User: The target is the urease accessory protein UreE from Deinococcus roseus, possibly just one domain of it: MSTRLSGLKRSLLPQSAAEPVQTGPAAGLIRIDRLPEQTLQTLQTLQVVSLPMTCLDRHRVRRRLHTPDGLELGLALPTGTVLHPGMLLHLTPEKAYPIEAAPEEVLCIFPSSMEEALKVAHAIGNLHRDVQINGMQLCILHEPTMELALNRLGVHFERSTRAFLGKPAWEH

The starting binder is a nanobody: DVQLVESGGGLVQPGGSLRLSCAASESIFRYYPMAWYRQGPGEQRELVAVIYSDGRTLYADSVKGRFTISRDNAKNMVYLLMSNLRPEDTAVYYCNRVGYTPWGQGTQVTVSS

Modelled complex:
Amino acid sequence: MSTRLSGLKRSLLPQSAAEPVQTGPAAGLIRIDRLPEQTLQTLQTLQVVSLPMTCLDRHRVRRRLHTPDGLELGLALPTGTVLHPGMLLHLTPEKAYPIEAAPEEVLCIFPSSMEEALKVAHAIGNLHRDVQINGMQLCILHEPTMELALNRLGVHFERSTRAFLGKPAWEH
Amino acid sequence: DVQLVESGGGLVQPGGSLRLSCAASESIFRYYPMAWYRQGPGEQRELVAVIYSDGRTLYADSVKGRFTISRDNAKNMVYLLMSNLRPEDTAVYYCNRVGYTPWGQGTQVTVSS
């Protein structure tokens, strides 16, 4: 009476090795040219497969992407579409694919006065960078040129890794 | 590392009212659809109400007209005002971002005479 012999016998059978699983990119590509409607029934009954996207990723709406569970999506949304966290990108009978804001490198800025905050916001606007504003705190995407600009302004800032939900100046 | 904390549950008589609160420790949650779920004894967790960042709401049929979901983004809070409570509303209530898997401890609501 040995269950080990049964397991070993099955693990050595060539059947599993003789039938390769093949997937072709064209056969698996799912075109996304319209976002699905969200309903409470949809949200209740489906397994959720989150799609992490940086701020830049959420603007790239004409590209391929791979889901964590192995789908290949071909985004073909209208140019100028901006994806937001929480939007459903794709829906199947079993799964929902919402967008999640992926953590990314940011500079979090802590002005010491309203005058300093206004100077910083003006400088960021002049450089055409998206900004996330919460009270007097400002956050921007990290890049070396922005660090140099903040150092020239003399404002306190810290590097951080977090979701960035910044907006261009005209959306504030 | 707790992201969402539910509170405001308790024991209440049928027909009573209760307001549940959900405190988010991070301001990122104000940009997502937020929801209340509940799980009764021996039951699966069910979605009760959803509020989107633009204020649009969805409700389960079993609670329409009795429950109101709301949010205060300045305080990073989500609320569930429950009115005209019934014994079948007895459950642990959970707040979460829609589709997010990690759950908090929830807050117990018990409706009994």

Where does it sit?

Expert: With both chains numbered sequentially, the binder's CDR2 and framework meet target Q38 and the helix around L40, L43 and Q44. CDR1 lies against target P85, G86 and L165, while CDR3 reaches target L43 and E100. All structures and binding changes here are computed predictions, not measurements.

User: What does L58Y+Y59K do to the binder?

Expert: Predicted binding is weaker. Originally, CDR2's L58 rests against target T39 and L40, and Y59 grazes L40. The variant cannot be placed reliably, so its contacts offer no explanation.

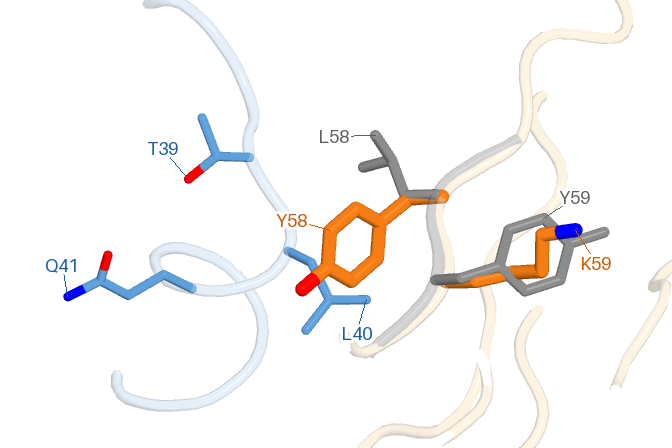
L58Y+Y59K is overlaid on the earlier pose near target T39, L40 and Q41, with old side chains gray, new ones orange and target residues blue. These views use one predicted model apiece and draw its polar contacts as dashes; the description keeps to bonds found in a majority of the models.

User: And R97I+G99I in CDR3?

Expert: The calculation disfavors it. It removes binder R97's salt bridge to target E100 and enlarges G99, which skims target V48. Losing the charge pair may matter, but the new pose is too uncertain to tell.

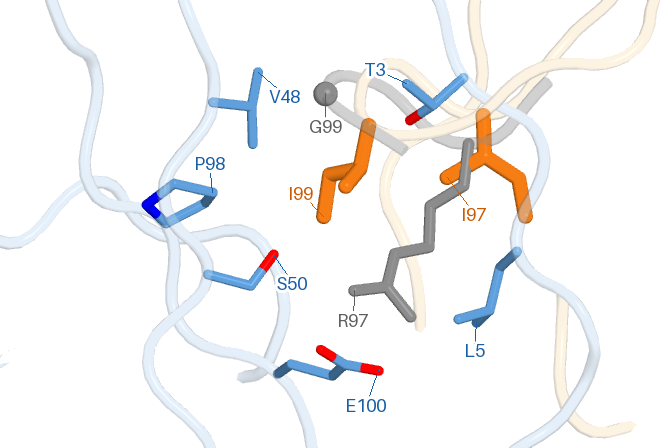
R97I+G99I is shown with target V48, P98 and E100.

User: What about R30M+L58F?

Expert: This is predicted to be deleterious. CDR1's R30 only brushes target I133 and N134, while binder L58 has the closer contact, with target T39 and L40. Again no trustworthy pose emerges, so the cause stays open.

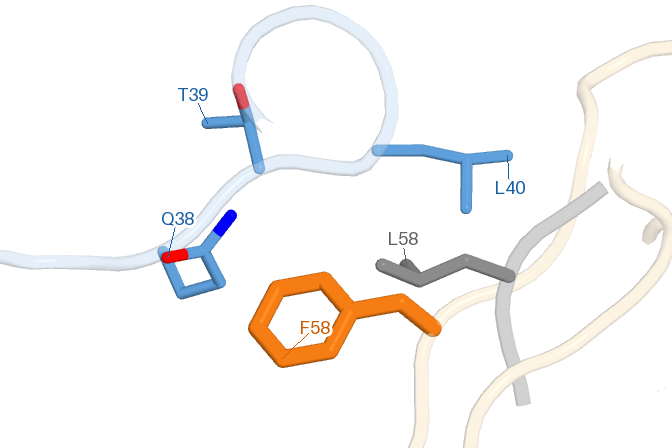
L58F is shown beside target Q38, T39 and L40.

User: How does R30E+G99F fare?

Expert: It is predicted to bind far more tightly and becomes the incumbent. Where glycine offered almost nothing, binder F99 lies against target L43, V48, L88, A96 and P98, plausibly burying a hydrophobic patch. The charge reversal gives binder E30 a salt bridge to target K167.

As the pose shifts, binder E26 pairs with target R162, and binder Y31 gains target H84 and P85, though binder Y32 loses its hydrogen bond to the target A101 backbone. Either edit could contribute.

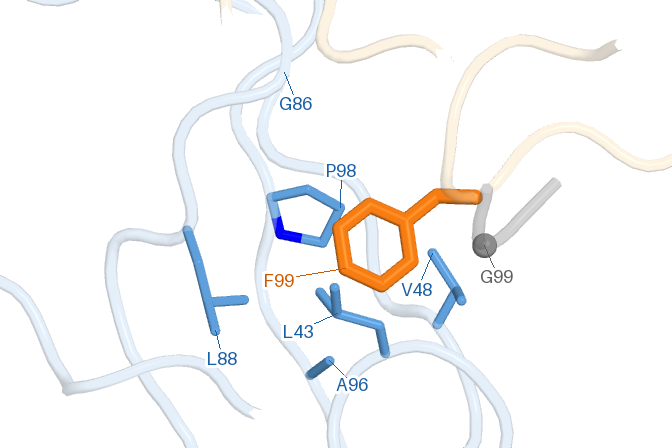
G99F is shown among target L43, V48, L88, A96 and P98.

User: What happens with Y31N+P33L in CDR1?

Expert: The pair is predicted to destabilize the complex. Binder N31 keeps target L165 but gives up H84 and P85, and binder L33 trades target G86 for L43. Binder F99 also loses target A96. Replacing the rigid proline may disturb the loop, though neither edit is tested alone.

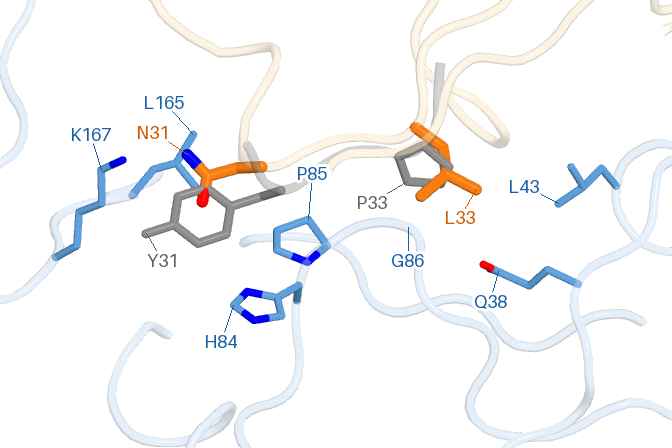
Y31N+P33L is shown with target L43, H84, P85, G86 and L165.

User: And Y31G+S53D+Y100N+T101D?

Expert: Predicted binding is stronger, making this the incumbent. Binder G31 only skims target P85 and L165, so the tyrosine's contacts appear dispensable. Binder D53, N100 and D101 have no steady partners, and their predecessors had little or none.

The notable change is at binder E30, which leaves target K167 to form a salt bridge with R162, hydrogen-bond to Q132 and rest on L165. Glycine may let CDR1 settle differently, but the four edits cannot be separated.

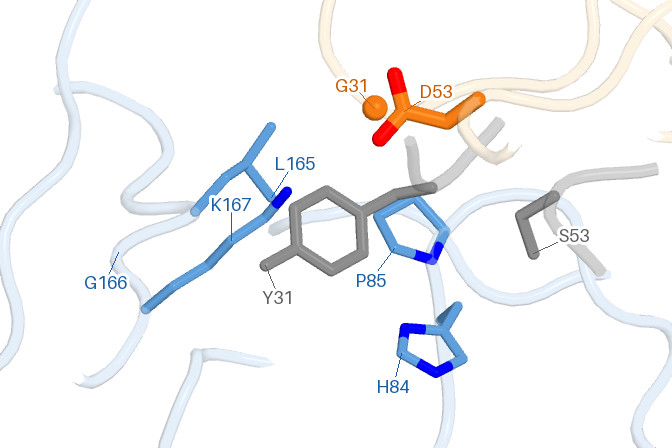
Y31G+S53D is shown with target H84, P85, L165 and K167.

User: What does E30G+V50I+R97H+V98Y give?

Expert: The calculation strongly disfavors it. Binder G30 cannot make the glutamate's bonds to target Q132 and R162, and binder H97 loses the salt bridge to target E100. Binder I50 and Y98, though larger than the valines, only graze target L43. The pose moves, and binder F99 loses L43 too. Stripping charge pairs while loosening hydrophobic contacts probably explains the drop.

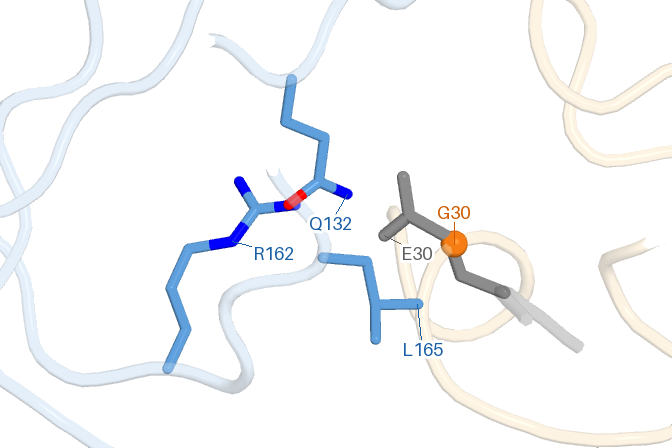
E30G is shown with target Q132, R162 and L165.

User: How about E26Q+Y59H?

Expert: This is predicted to be beneficial and is carried forward as the incumbent. Binder Q26 gives up the salt bridge to target R162, binder H59 brushes target L40 just as tyrosine did, and binder V98 loses target L43. These contacts do not explain the gain, although E26 may be redundant with binder E30 already pairing with R162.

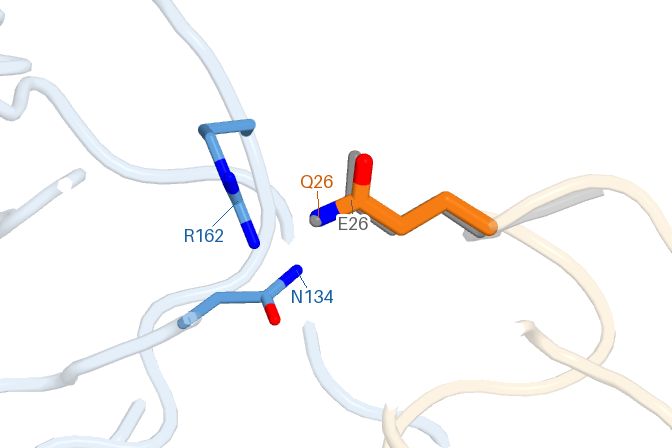
E26Q is shown near target N134 and R162.

User: What is the effect of P33R+L58F?

Expert: The variant is predicted to bind much more weakly. Binder R33 replaces proline's packing on target G86 with hydrogen bonds to that residue's backbone and to target Q38. Binder F58 keeps target L40 but loses T39. In the shifted pose, binder L47 and V50 lose target L40 and L43, respectively. The new contacts apparently cannot make up for the lost fit along the helix.

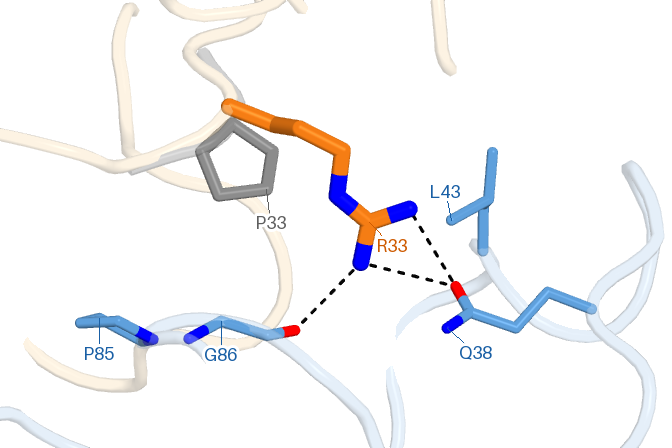
P33R is shown with target Q38, L43, P85 and G86.

User: And reverting two positions with F99G+N100Y?

Expert: Predicted binding is far weaker. Binder G99 abandons the hydrophobic patch except for a light touch on target V48, and the pose shifts. Binder position 100 has no steady partner as either residue, which suggests that the missing phenylalanine is the main cause.

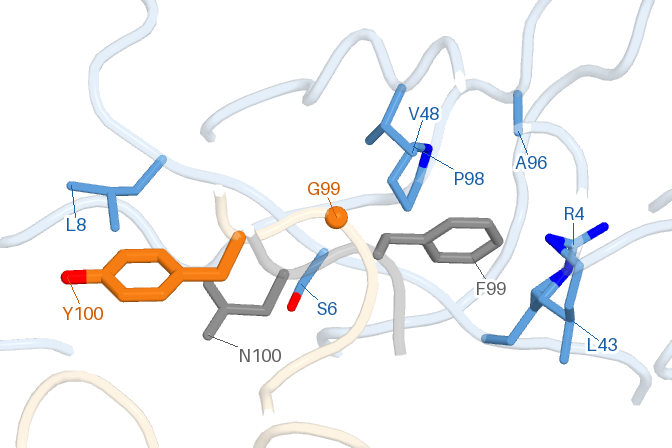
F99G+N100Y is shown with target R4, L43, V48, A96 and P98.

User: What about Y32S+Y52W?

Expert: It is predicted to be strongly deleterious. In the incumbent, binder Y32 lies against target P85, G86 and E100 and again hydrogen-bonds to the A101 backbone. Serine manages only a bond to the P85 backbone. Binder W52 swaps tyrosine's hydrogen bond to target Q38 for packing against Q38 and L43.

The pose changes, and binder E30 loses target R162 and L165. The tyrosines may therefore help position neighboring contacts.

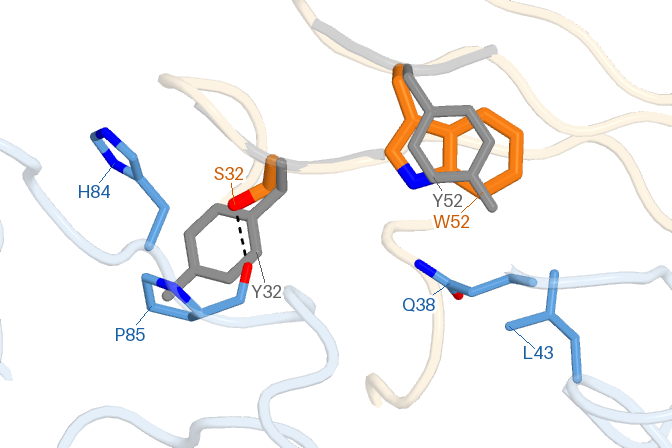
Y32S+Y52W is shown near target Q38, L43 and P85, with the old binder overlaid on the new pose.

User: How does Y52K+F99K do?

Expert: The calculation disfavors it by a wide margin. Binder K52 preserves the hydrogen bond to target Q38. Binder K99 bonds to the backbone of target Q44 and L46, but retains only V48 from the hydrophobic patch. A flexible, charged side chain is probably a poor substitute for a ring on this nonpolar surface.

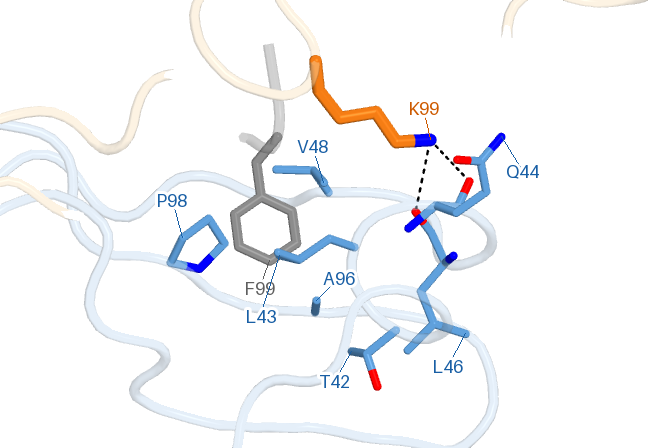
F99K is shown with target L43, Q44, L46 and V48.

User: And E30F+F99G?

Expert: Together they are predicted to destabilize the complex greatly. Binder F30 leans on target Q132 but cannot supply glutamate's hydrogen bond or salt bridge, and binder G99 has no lasting contact. The pose shifts, taking binder Y32 off target P85 and G86. A ring in CDR1 does not appear to compensate for these losses.

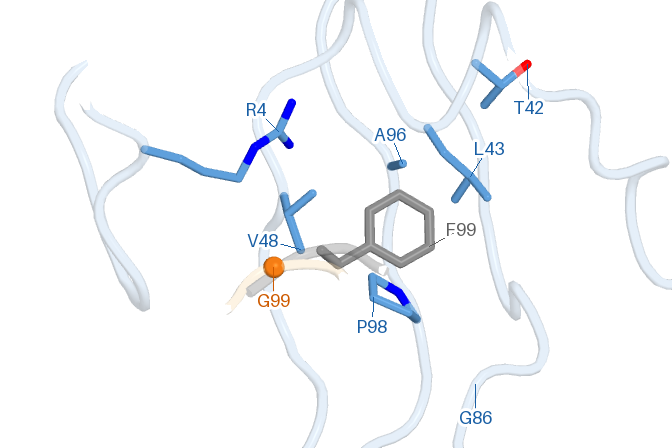
F99G is shown with target L43, V48, A96 and P98.

User: What comes of Y32F+P33N+Y52H+F99W?

Expert: Predicted binding is much weaker. Without the hydroxyl, binder F32 loses the bond to target A101 and keeps only P85. Binder N33 leaves target G86 to hydrogen-bond with Q38, which binder H52 now merely grazes. Binder W99 holds target L43, V48 and P98 but misses L88 and A96, and binder E30 loses its salt bridge as the pose moves. Aromatic character alone seems insufficient, though no single edit can be blamed.

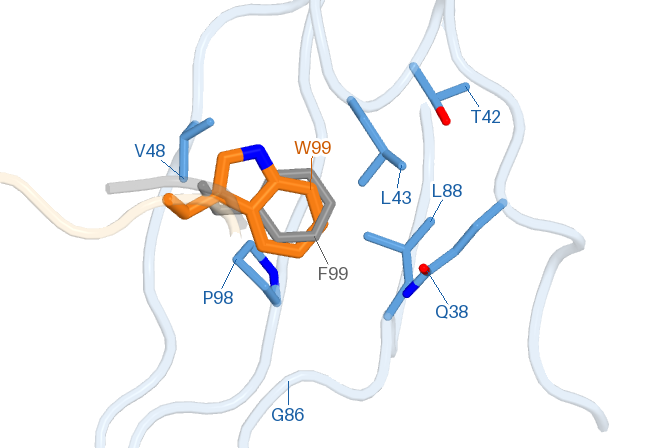
F99W is shown with target L43, V48, L88 and P98.

User: What about L58F+D101E?

Expert: It is predicted to bind more weakly. Binder F58 again keeps target L40 and loses T39, while binder E101 loses aspartate's faint contact with target S2, T3 and R4. Leucine may fit the start of the helix better, although every aromatic replacement comes with another edit.

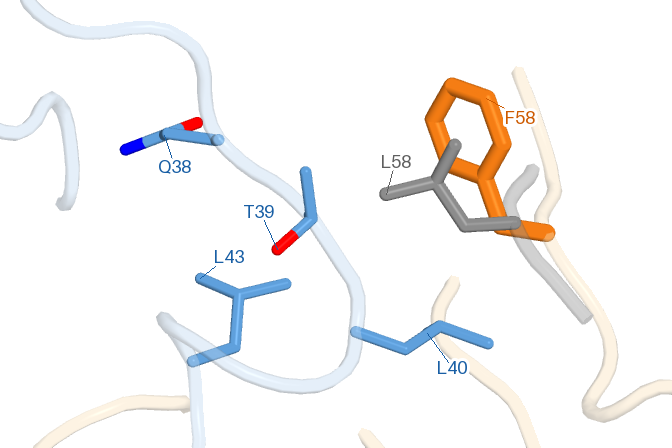
L58F is shown with target Q38, T39, L40 and L43.

User: And H59Y+N100L?

Expert: The calculation disfavors this pair. Binder position 59 still just brushes target L40, and binder position 100 still lacks a steady partner. Binder V98 regains target L43 while binder Y32 loses target G86, small changes that do not clearly explain the result.

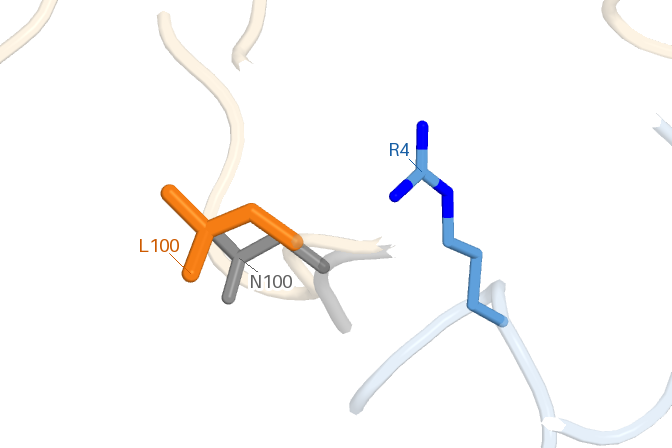
N100L is shown near target R4.

User: Which design comes out best, and what does this target want?

Expert: The best carries E26Q+R30E+Y31G+S53D+Y59H+G99F+Y100N+T101D. It has a confidently modelled interface and is predicted to bind far more tightly than the starting nanobody: DVQLVESGGGLVQPGGSLRLSCAASQSIFEGYPMAWYRQGPGEQRELVAVIYDDGRTLHADSVKGRFTISRDNAKNMVYLLMSNLRPEDTAVYYCNRVFNDPWGQGTQVTVSS

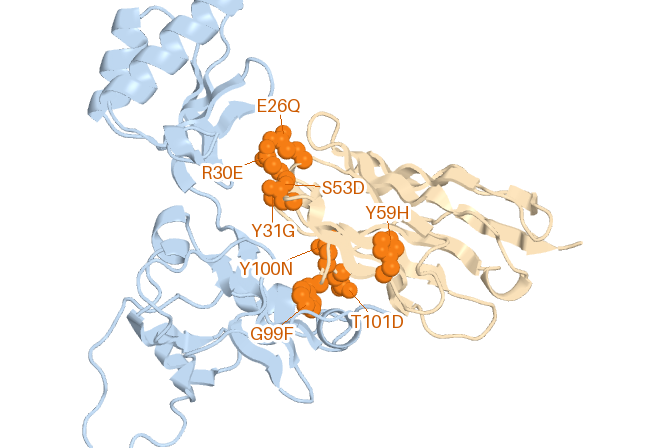
The final complex is shown with the target pale blue, the binder pale orange and side chains that differ from the start as orange spheres.

The predictions favor phenylalanine at binder position 99, covering target L43, V48, L88, A96 and P98. They favor an acidic E30 facing target Q132 and R162, and a basic R97 facing target E100. Binder Y32 and Y52 supply hydrogen bonds to the target's A101 backbone and Q38, with binder P33 fitting against target G86. Aliphatic binder L47, V50 and L58 line the target's T39 to Q44 stretch, and glycine is accommodated at binder position 31.

With the caveat that edits always come in groups, the predictions argue against a tiny or charged residue at binder position 99, aromatics at 58, replacing P33 or the tyrosines at 32 and 52, and removing the charges at 30 and 97. New hydrogen bonds do not appear to repay lost hydrophobic packing at this site.